# Reading a minibinder's interface with a bacterial general stress protein

A phenylalanine on one of the target's helices is the landmark of this site: side chains from two helices of the starting binder gather around it. The target is a bacterial general stress protein with an FMN-binding split barrel domain, and the binder is a three-helix minibinder of 64 residues.

Target sequence: MDREVVLKKIKEIMKESRIGVLSTSQDNVPDSRYMIFYDQEFDLYTKTSRDSLKIEEIEKNPIAHILLGYDDTKNHSFLEIYANLEVTEDPDVIDWIWEEQDKSFFQSKSDPKLCVIRAIPTSIKLMNSDSEDGPQLVEFD

Starting binder: HIPTTHELAMIMVKTYKTPQEVIAAVAEMDQEVLNSGLSEEEKKEQLIENKHAKIETLALANLR

Backbone model:
Amino acid sequence: MDREVVLKKIKEIMKESRIGVLSTSQDNVPDSRYMIFYDQEFDLYTKTSRDSLKIEEIEKNPIAHILLGYDDTKNHSFLEIYANLEVTEDPDVIDWIWEEQDKSFFQSKSDPKLCVIRAIPTSIKLMNSDSEDGPQLVEFD
Amino acid sequence: HIPTTHELAMIMVKTYKTPQEVIAAVAEMDQEVLNSGLSEEEKKEQLIENKHAKIETLALANLR
């Protein structure tokens, strides 16, 4: 499948799917959880509480995987995303990702528990596509 | 007013403190669907929505 066609399908899945599985590891021990993702270009962002996610472990090992997509009734394709994580304190990102219902969990955008994580893809596999060649791999520089 | 999947997930994440409680609550909701007078197709659709609400609730729990 042509690279531009695969990239378009990846963007469609990122726009259609908000919930994915973030997998991290510490000392070769994987850990996974459901997270809500927000996309800009091919980057994925997520909000979390520092009480729920061990941010120090992510900073020590930023390598992660995100499983995203698959809809029971529409798009059965999904993404295997290989990424590096970083914690962002960019106020423009925080303003963009903040939602009113977040007041149920945080005092404000400035709550020290609020942690915004950026996942920067290194490669993405488009799985279960229409291609007869099986998974379609895209590398990011 | 019928709550959206997201609205239901917000209610559940405020109501239940553990994943086990969320899973048990959704299992009860699934049983109610199975015992309802809905058509088989409507039951299938509602069970999918219950699954989506469960998964979103588990994701929202990471904000606590």

Nothing here is measured in a lab: the structures are predicted, and each effect is judged by computation. Every variant is built on the best design so far, called the incumbent. Target residues are marked as such, like the landmark, target F105. All others belong to the binder.

## Helix 3 and the target's strands

The first variant carries A59I. A59 sits on helix 3, with its methyl group against target strand residues Y34, M35 and I36. As long as A59I is included, the binder is predicted to fall far short of the starting design. The model cannot place this variant with confidence, so there are no new contacts to read. A branched side chain probably needs more room than exists between helix and strand.

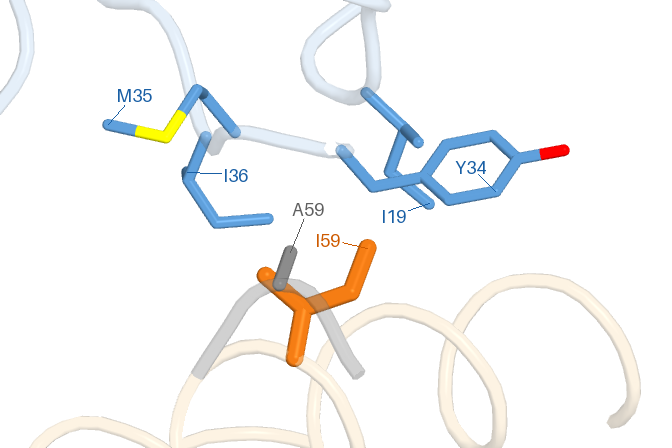
A59I beside target I19, Y34, M35 and I36, with the old side chain gray, the new one orange and target residues blue. Here and below, any dashes link polar atoms that lie close in one sampled model; only those that persist from model to model count as bonds in the text.

L63Y changes a leucine at the end of helix 3 that touches target K47, F105 and F106. If this replacement is built in, the target is expected to find the binder a tighter partner. Y63 keeps the same neighbors, while H6 now rests against target Q101 and L60 against target F105. An aromatic ring plausibly offers the two phenylalanines and the lysine's hydrocarbon stem more surface than leucine does. L63Y is carried forward.

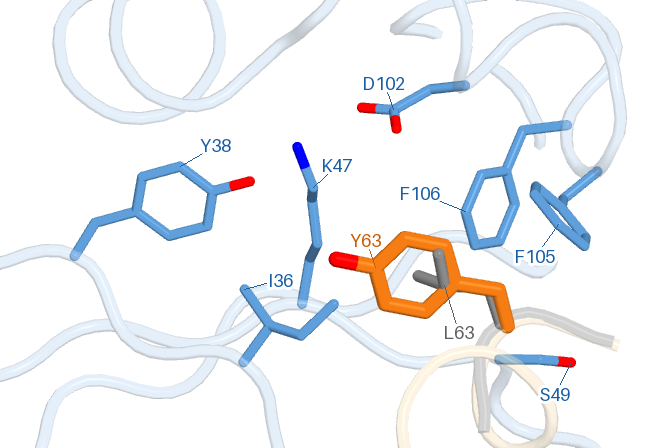
L63Y among target residues including K47, D102, F105 and F106.

The next variant pairs E41K with N62Q, both on helix 3. E41 has no lasting contact with the target. N62 hydrogen-bonds to the backbone of target Y34, touches target M35, and uses its own backbone to bond with target T48 and S49. The model's output for the pair is improved binding.

Q62 gives up the bond to target Y34, keeps the rest and reaches target R33, while K41 stays out of contact. Glutamine's extra reach is the likelier explanation, although neither replacement is tested alone. Both join the incumbent.

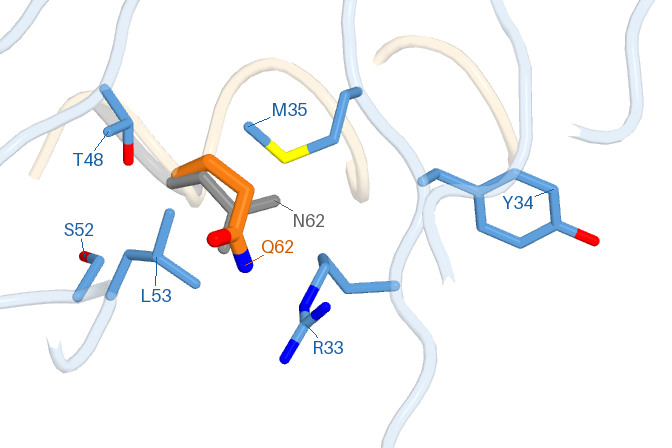
N62Q with target R33, Y34, M35 and T48 among its surroundings.

L58R replaces a helix 3 leucine that lies against target Y34. Summed up in a word, its predicted binding is worse. R58 only grazes the tyrosine, and a hydrogen bond gained between H6 and target Q101 does not make up the difference. The ring seems better served by a compact nonpolar neighbor than by a flexible, charged one. L58 stays.

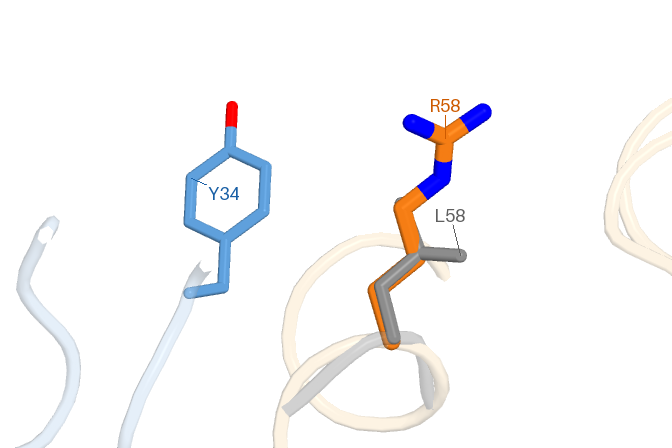
L58R next to target Y34.

## Helices 1 and 2

E28K reverses the charge of a helix 2 residue that makes no consistent contact with the target. Following this replacement, the binder is predicted to hold the target about as tightly as the incumbent does. K28 finds no partner either, which probably explains why its charge matters so little. It is not kept.

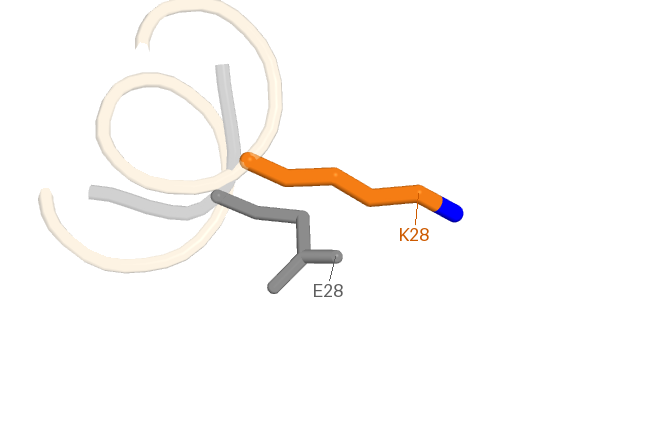
E28K, with no target residue near enough to draw.

M10N alters a helix 1 methionine that leans on target F105. Against the incumbent, it likely loses on predicted binding. N10 no longer engages that ring and merely brushes target Q101. Elsewhere, the backbone of R64 loses its hydrogen bond to target S49. A short polar amide appears to be a poor substitute for methionine's long nonpolar chain beside a phenylalanine, and M10 remains.

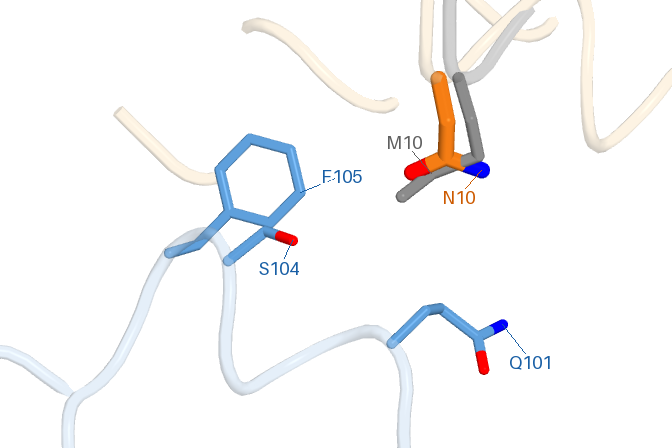
M10N near target Q101, S104 and F105.

## The target's loops and the binder's tail

I23V, H52R, K54M and R64K arrive together. I23 on helix 2 and K54 on helix 3 have no steady partners, and H52, also on helix 3, only skims target loop residues D71 and D72. The terminal R64 touches target F105 and bonds through its backbone to target S49 and S52. With this set included, the binder is predicted to outbind the incumbent.

R52 forms a salt bridge with target D71 and a hydrogen bond with target T73. K64 reproduces the arginine's contacts, V23 and M54 remain unengaged, and L60 slips off target F105. A long positive side chain reaching an acidic loop is the most plausible source of the gain, though this variant cannot isolate it. All four are carried forward.

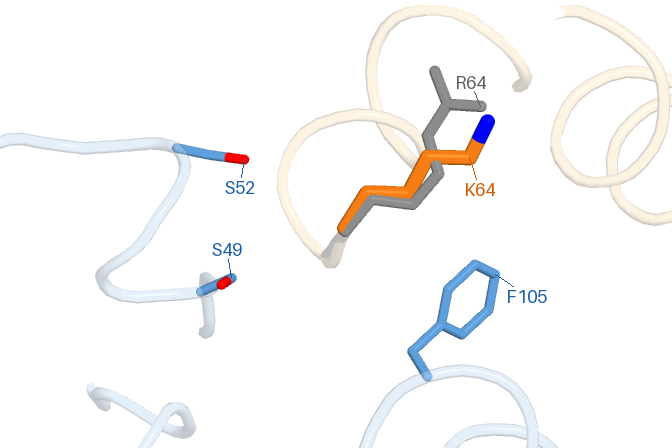
R64K beside target S49, S52 and F105.

Another variant combines K14L, R52D, A59E and K64H. K14 on helix 1 hydrogen-bonds to target S104, R52 holds target D71 and T73, A59 nestles against the target strand, and K64 meets target S49, S52 and F105. If these replacements are built in, the target is expected to find the binder a far looser partner.

No reliable binding arrangement emerges, and the set is dropped. Blame cannot be divided, but D52 would bring negative charge to an acidic loop, and E59 would push a charged group into a snug, largely nonpolar spot.

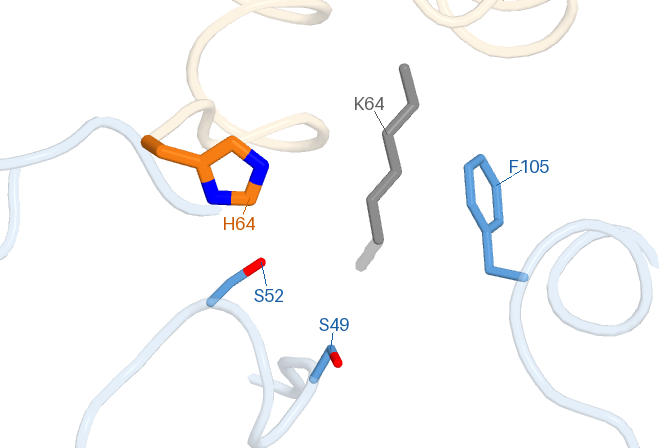
K64H near target S49, S52 and F105, with the variant laid onto the incumbent's pose.

E56S and K64L change a helix 3 glutamate that rests on target I19 and the terminal lysine, with its backbone bonds to target S49 and S52. Here the model reports severely impaired binding. S56 scarcely reaches target I19, and L64 still touches target F105 but loses both bonds. New contacts from I55 to target I19 and from L60 to target F105 do not compensate. The shortened side chain, the loosened tail or both could be responsible, and neither replacement is kept.

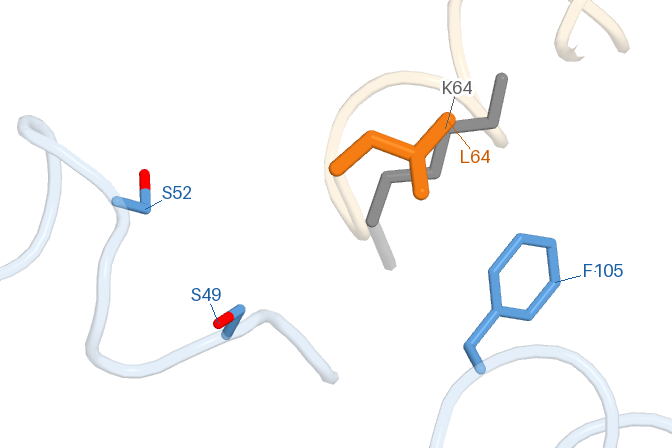
K64L with target S49, S52 and F105.

## Around the target's paired phenylalanines

The next set is H6L, V26F, Q62N and Y63M. H6 on helix 1 touches and hydrogen-bonds to target Q101, while V26 on helix 2 has no regular partner. Q62 lies against target R33 and M35, and Y63 against target K47, F105 and F106. In a word, the prediction is worse.

L6 loses the hydrogen bond and only brushes target R18 and Q101, and F26 stays unengaged. N62 trades target R33 for bonds to target Y34 and S52, and M63 keeps the tyrosine's neighbors. Elsewhere, E56 gains a salt bridge to target R18 and L60 meets target F105, while I48 leaves target D72. The losses at positions 6 and 62, or the missing ring at 63, may outweigh the new bonds. The incumbent stands.

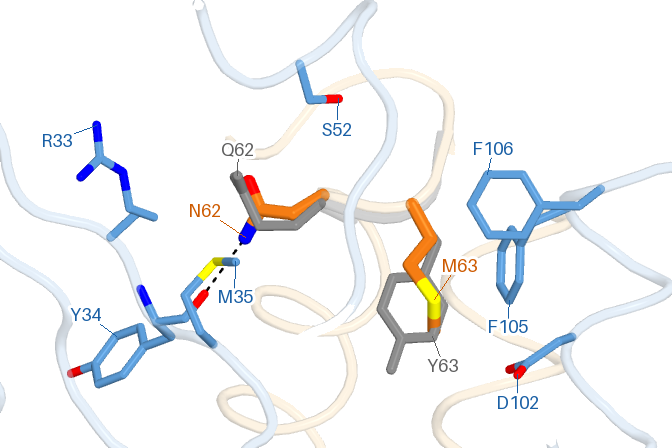
Q62N and Y63M among target residues including R33, Y34, M35, F105 and F106.

Y63E on its own replaces the ring that sits among target K47, F105 and F106. Following this change, the binder is expected to bind less tightly. E63 touches the same residues but puts its negative charge near target D102. K51 also loses its salt bridge to target D72, though L60 gains contact with target F105. Charge repulsion and lost aromatic surface probably both count, despite the nearby target lysine. Y63 is retained.

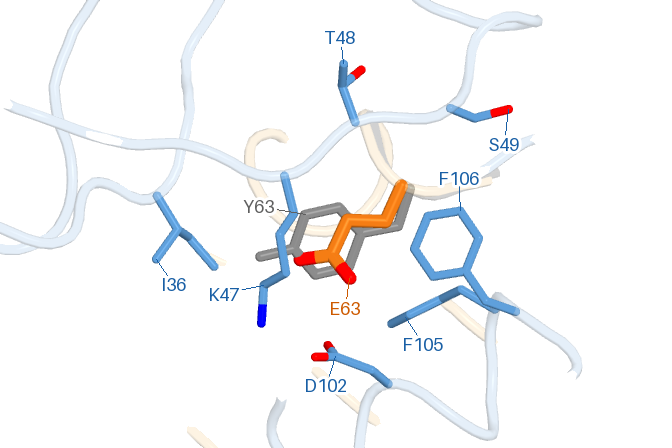
Y63E with target K47, D102, F105 and F106 among its neighbors.

E28R, T57V, Q62N and Y63L come as a group. E28 on helix 2 and T57 on helix 3 lack steady contacts, whereas Q62 touches target R33 and M35, and Y63 target K47 and both phenylalanines. Against the incumbent, this variant likely loses by a wide margin on predicted binding.

R28 and V57 find no partners. N62 regains its bond to target Y34 but leaves target R33, L63 keeps the same neighbors, and I48 parts from target D72. Positions 62 and 63 have reverted to their starting residues, so the result fits a preference for glutamine and tyrosine there, without clearing the other two replacements. None is kept.

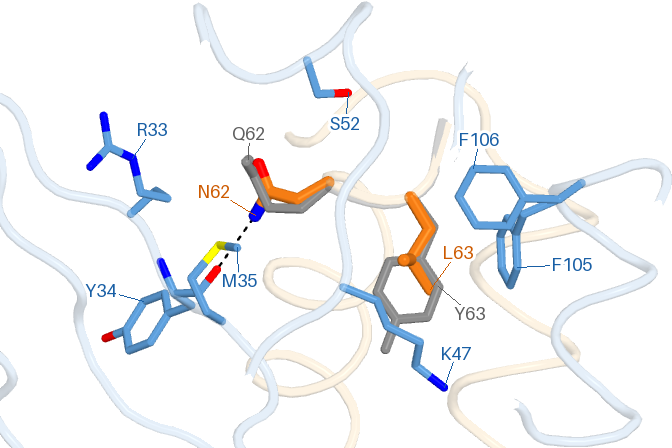
Q62N and Y63L near target R33, Y34, M35, K47, F105 and F106.

K64E reverses the charge of the terminal residue, which touches target F105 and bonds through its backbone to target S49 and S52. As long as it is included, the binder is predicted to underperform the incumbent. E64 loses the bond to target S49 but keeps its other contacts. K14 also loses its bond to target S104, while L60 picks up target F105. The side chain apparently influences how the tail's backbone settles, since both serine bonds are seen with arginine or lysine, but not with leucine or glutamate. K64 stays.

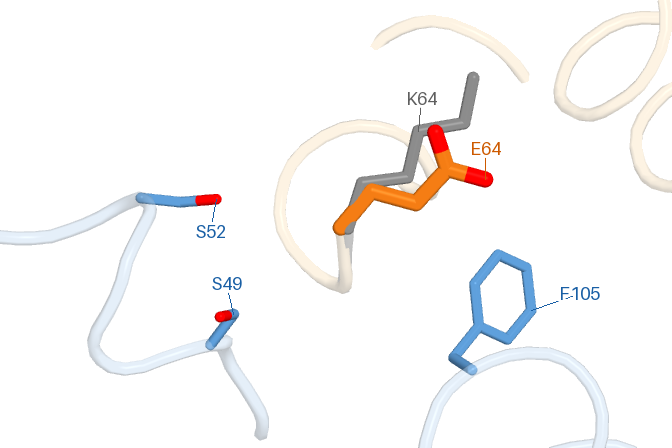
K64E alongside target S49, S52 and F105.

## Where helices 1 and 3 face the target

M10F, V13G, K51D and L58V span both contacting helices. M10 and V13 rest on target F105, K51 pairs with target D72, and L58 lies on target Y34. With these replacements built in, the target is predicted to find a much looser partner. The model settles on no trustworthy placement, so contacts cannot explain the result. Glycine may weaken helix 1 and strip away packing, and D51 may repel target D72, but the size changes at 10 and 58 could also contribute. The set is discarded.

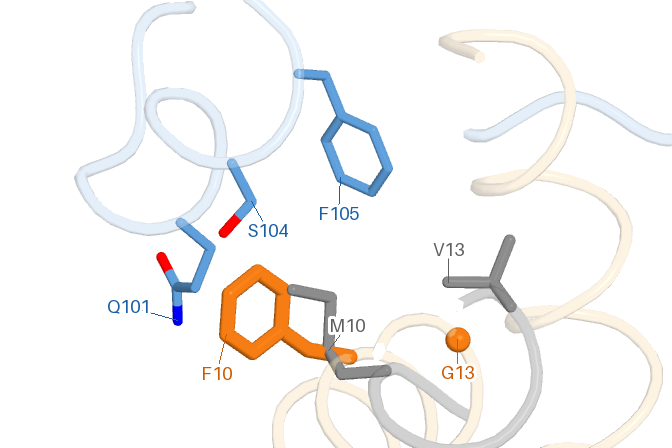
M10F and V13G near target Q101, S104 and F105.

M10I and A59K change the methionine on target F105 and the alanine against target Y34, M35 and I36. The model's output is greatly impaired binding. Again there is no dependable structure of the complex, and neither replacement is kept. I10 may contribute, but every variant with a larger residue at 59 fares this way, whether it is nonpolar, acidic or basic. That suggests a limit on size.

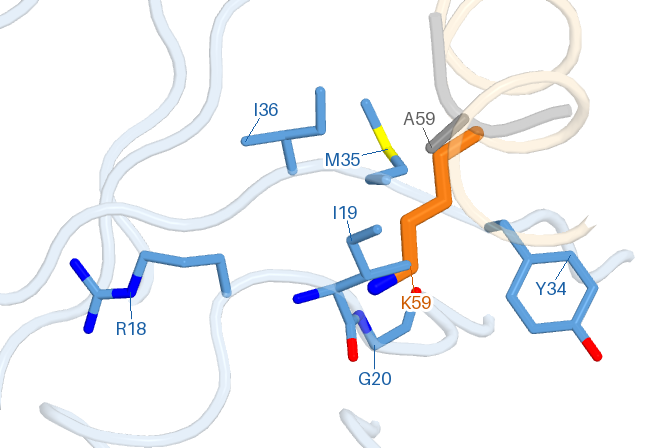
A59K near target I19, Y34, M35 and I36, with the variant laid onto the incumbent's pose.

Q62Y puts a ring in place of the glutamine that touches target R33 and M35. In a word, the computed effect is neutral. Y62 keeps the glutamine's contacts, spreads onto target S52 and L53, and adds a backbone bond to target S52. Meanwhile K64 loses its own bond to that serine, and I48 and K51 both lose target D72. Local gains seem to be offset by losses elsewhere, and Q62 remains.

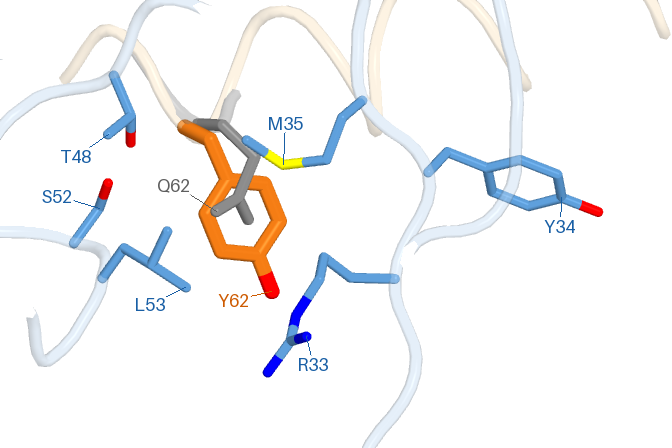
Q62Y among target R33, Y34, M35, T48, S52 and L53.

## The whole interface

The best design carries I23V, E41K, H52R, K54M, N62Q, L63Y and R64K. Its interface is modelled with confidence, and its predicted binding is far better than that of the starting design.

Best binder: HIPTTHELAMIMVKTYKTPQEVVAAVAEMDQEVLNSGLSEKEKKEQLIENKRAMIETLALAQYK

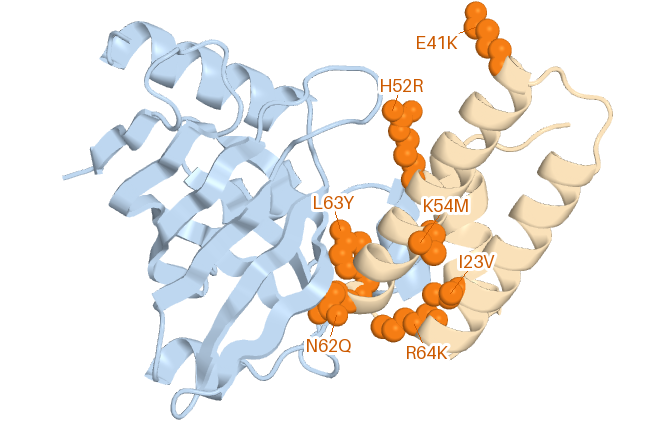
The whole complex, with the target pale blue, the binder pale orange and side chains that differ from the start as orange spheres.

The predictions favor a binder that lays helix 3 closely along the target's strands, with a small alanine at 59 and a nonpolar leucine at 58 against target Y34. At 62 they favor enough reach to meet target R33, which glutamine and tyrosine both provide. At 63 they favor an aromatic tyrosine beside target F105 and F106, with methionine at 10 also covering target F105.

Around this core, they favor lysine or arginine at 64, with the backbone bonded to target S49 and S52. Positive side chains at 51 and 52 appear to suit target D72 and D71, although that evidence comes from combined replacements. The predictions argue against bulk at 59, a short polar residue at 10, arginine at 58, and negative charge at 63, at 64 or, less certainly, facing the target's acidic loop.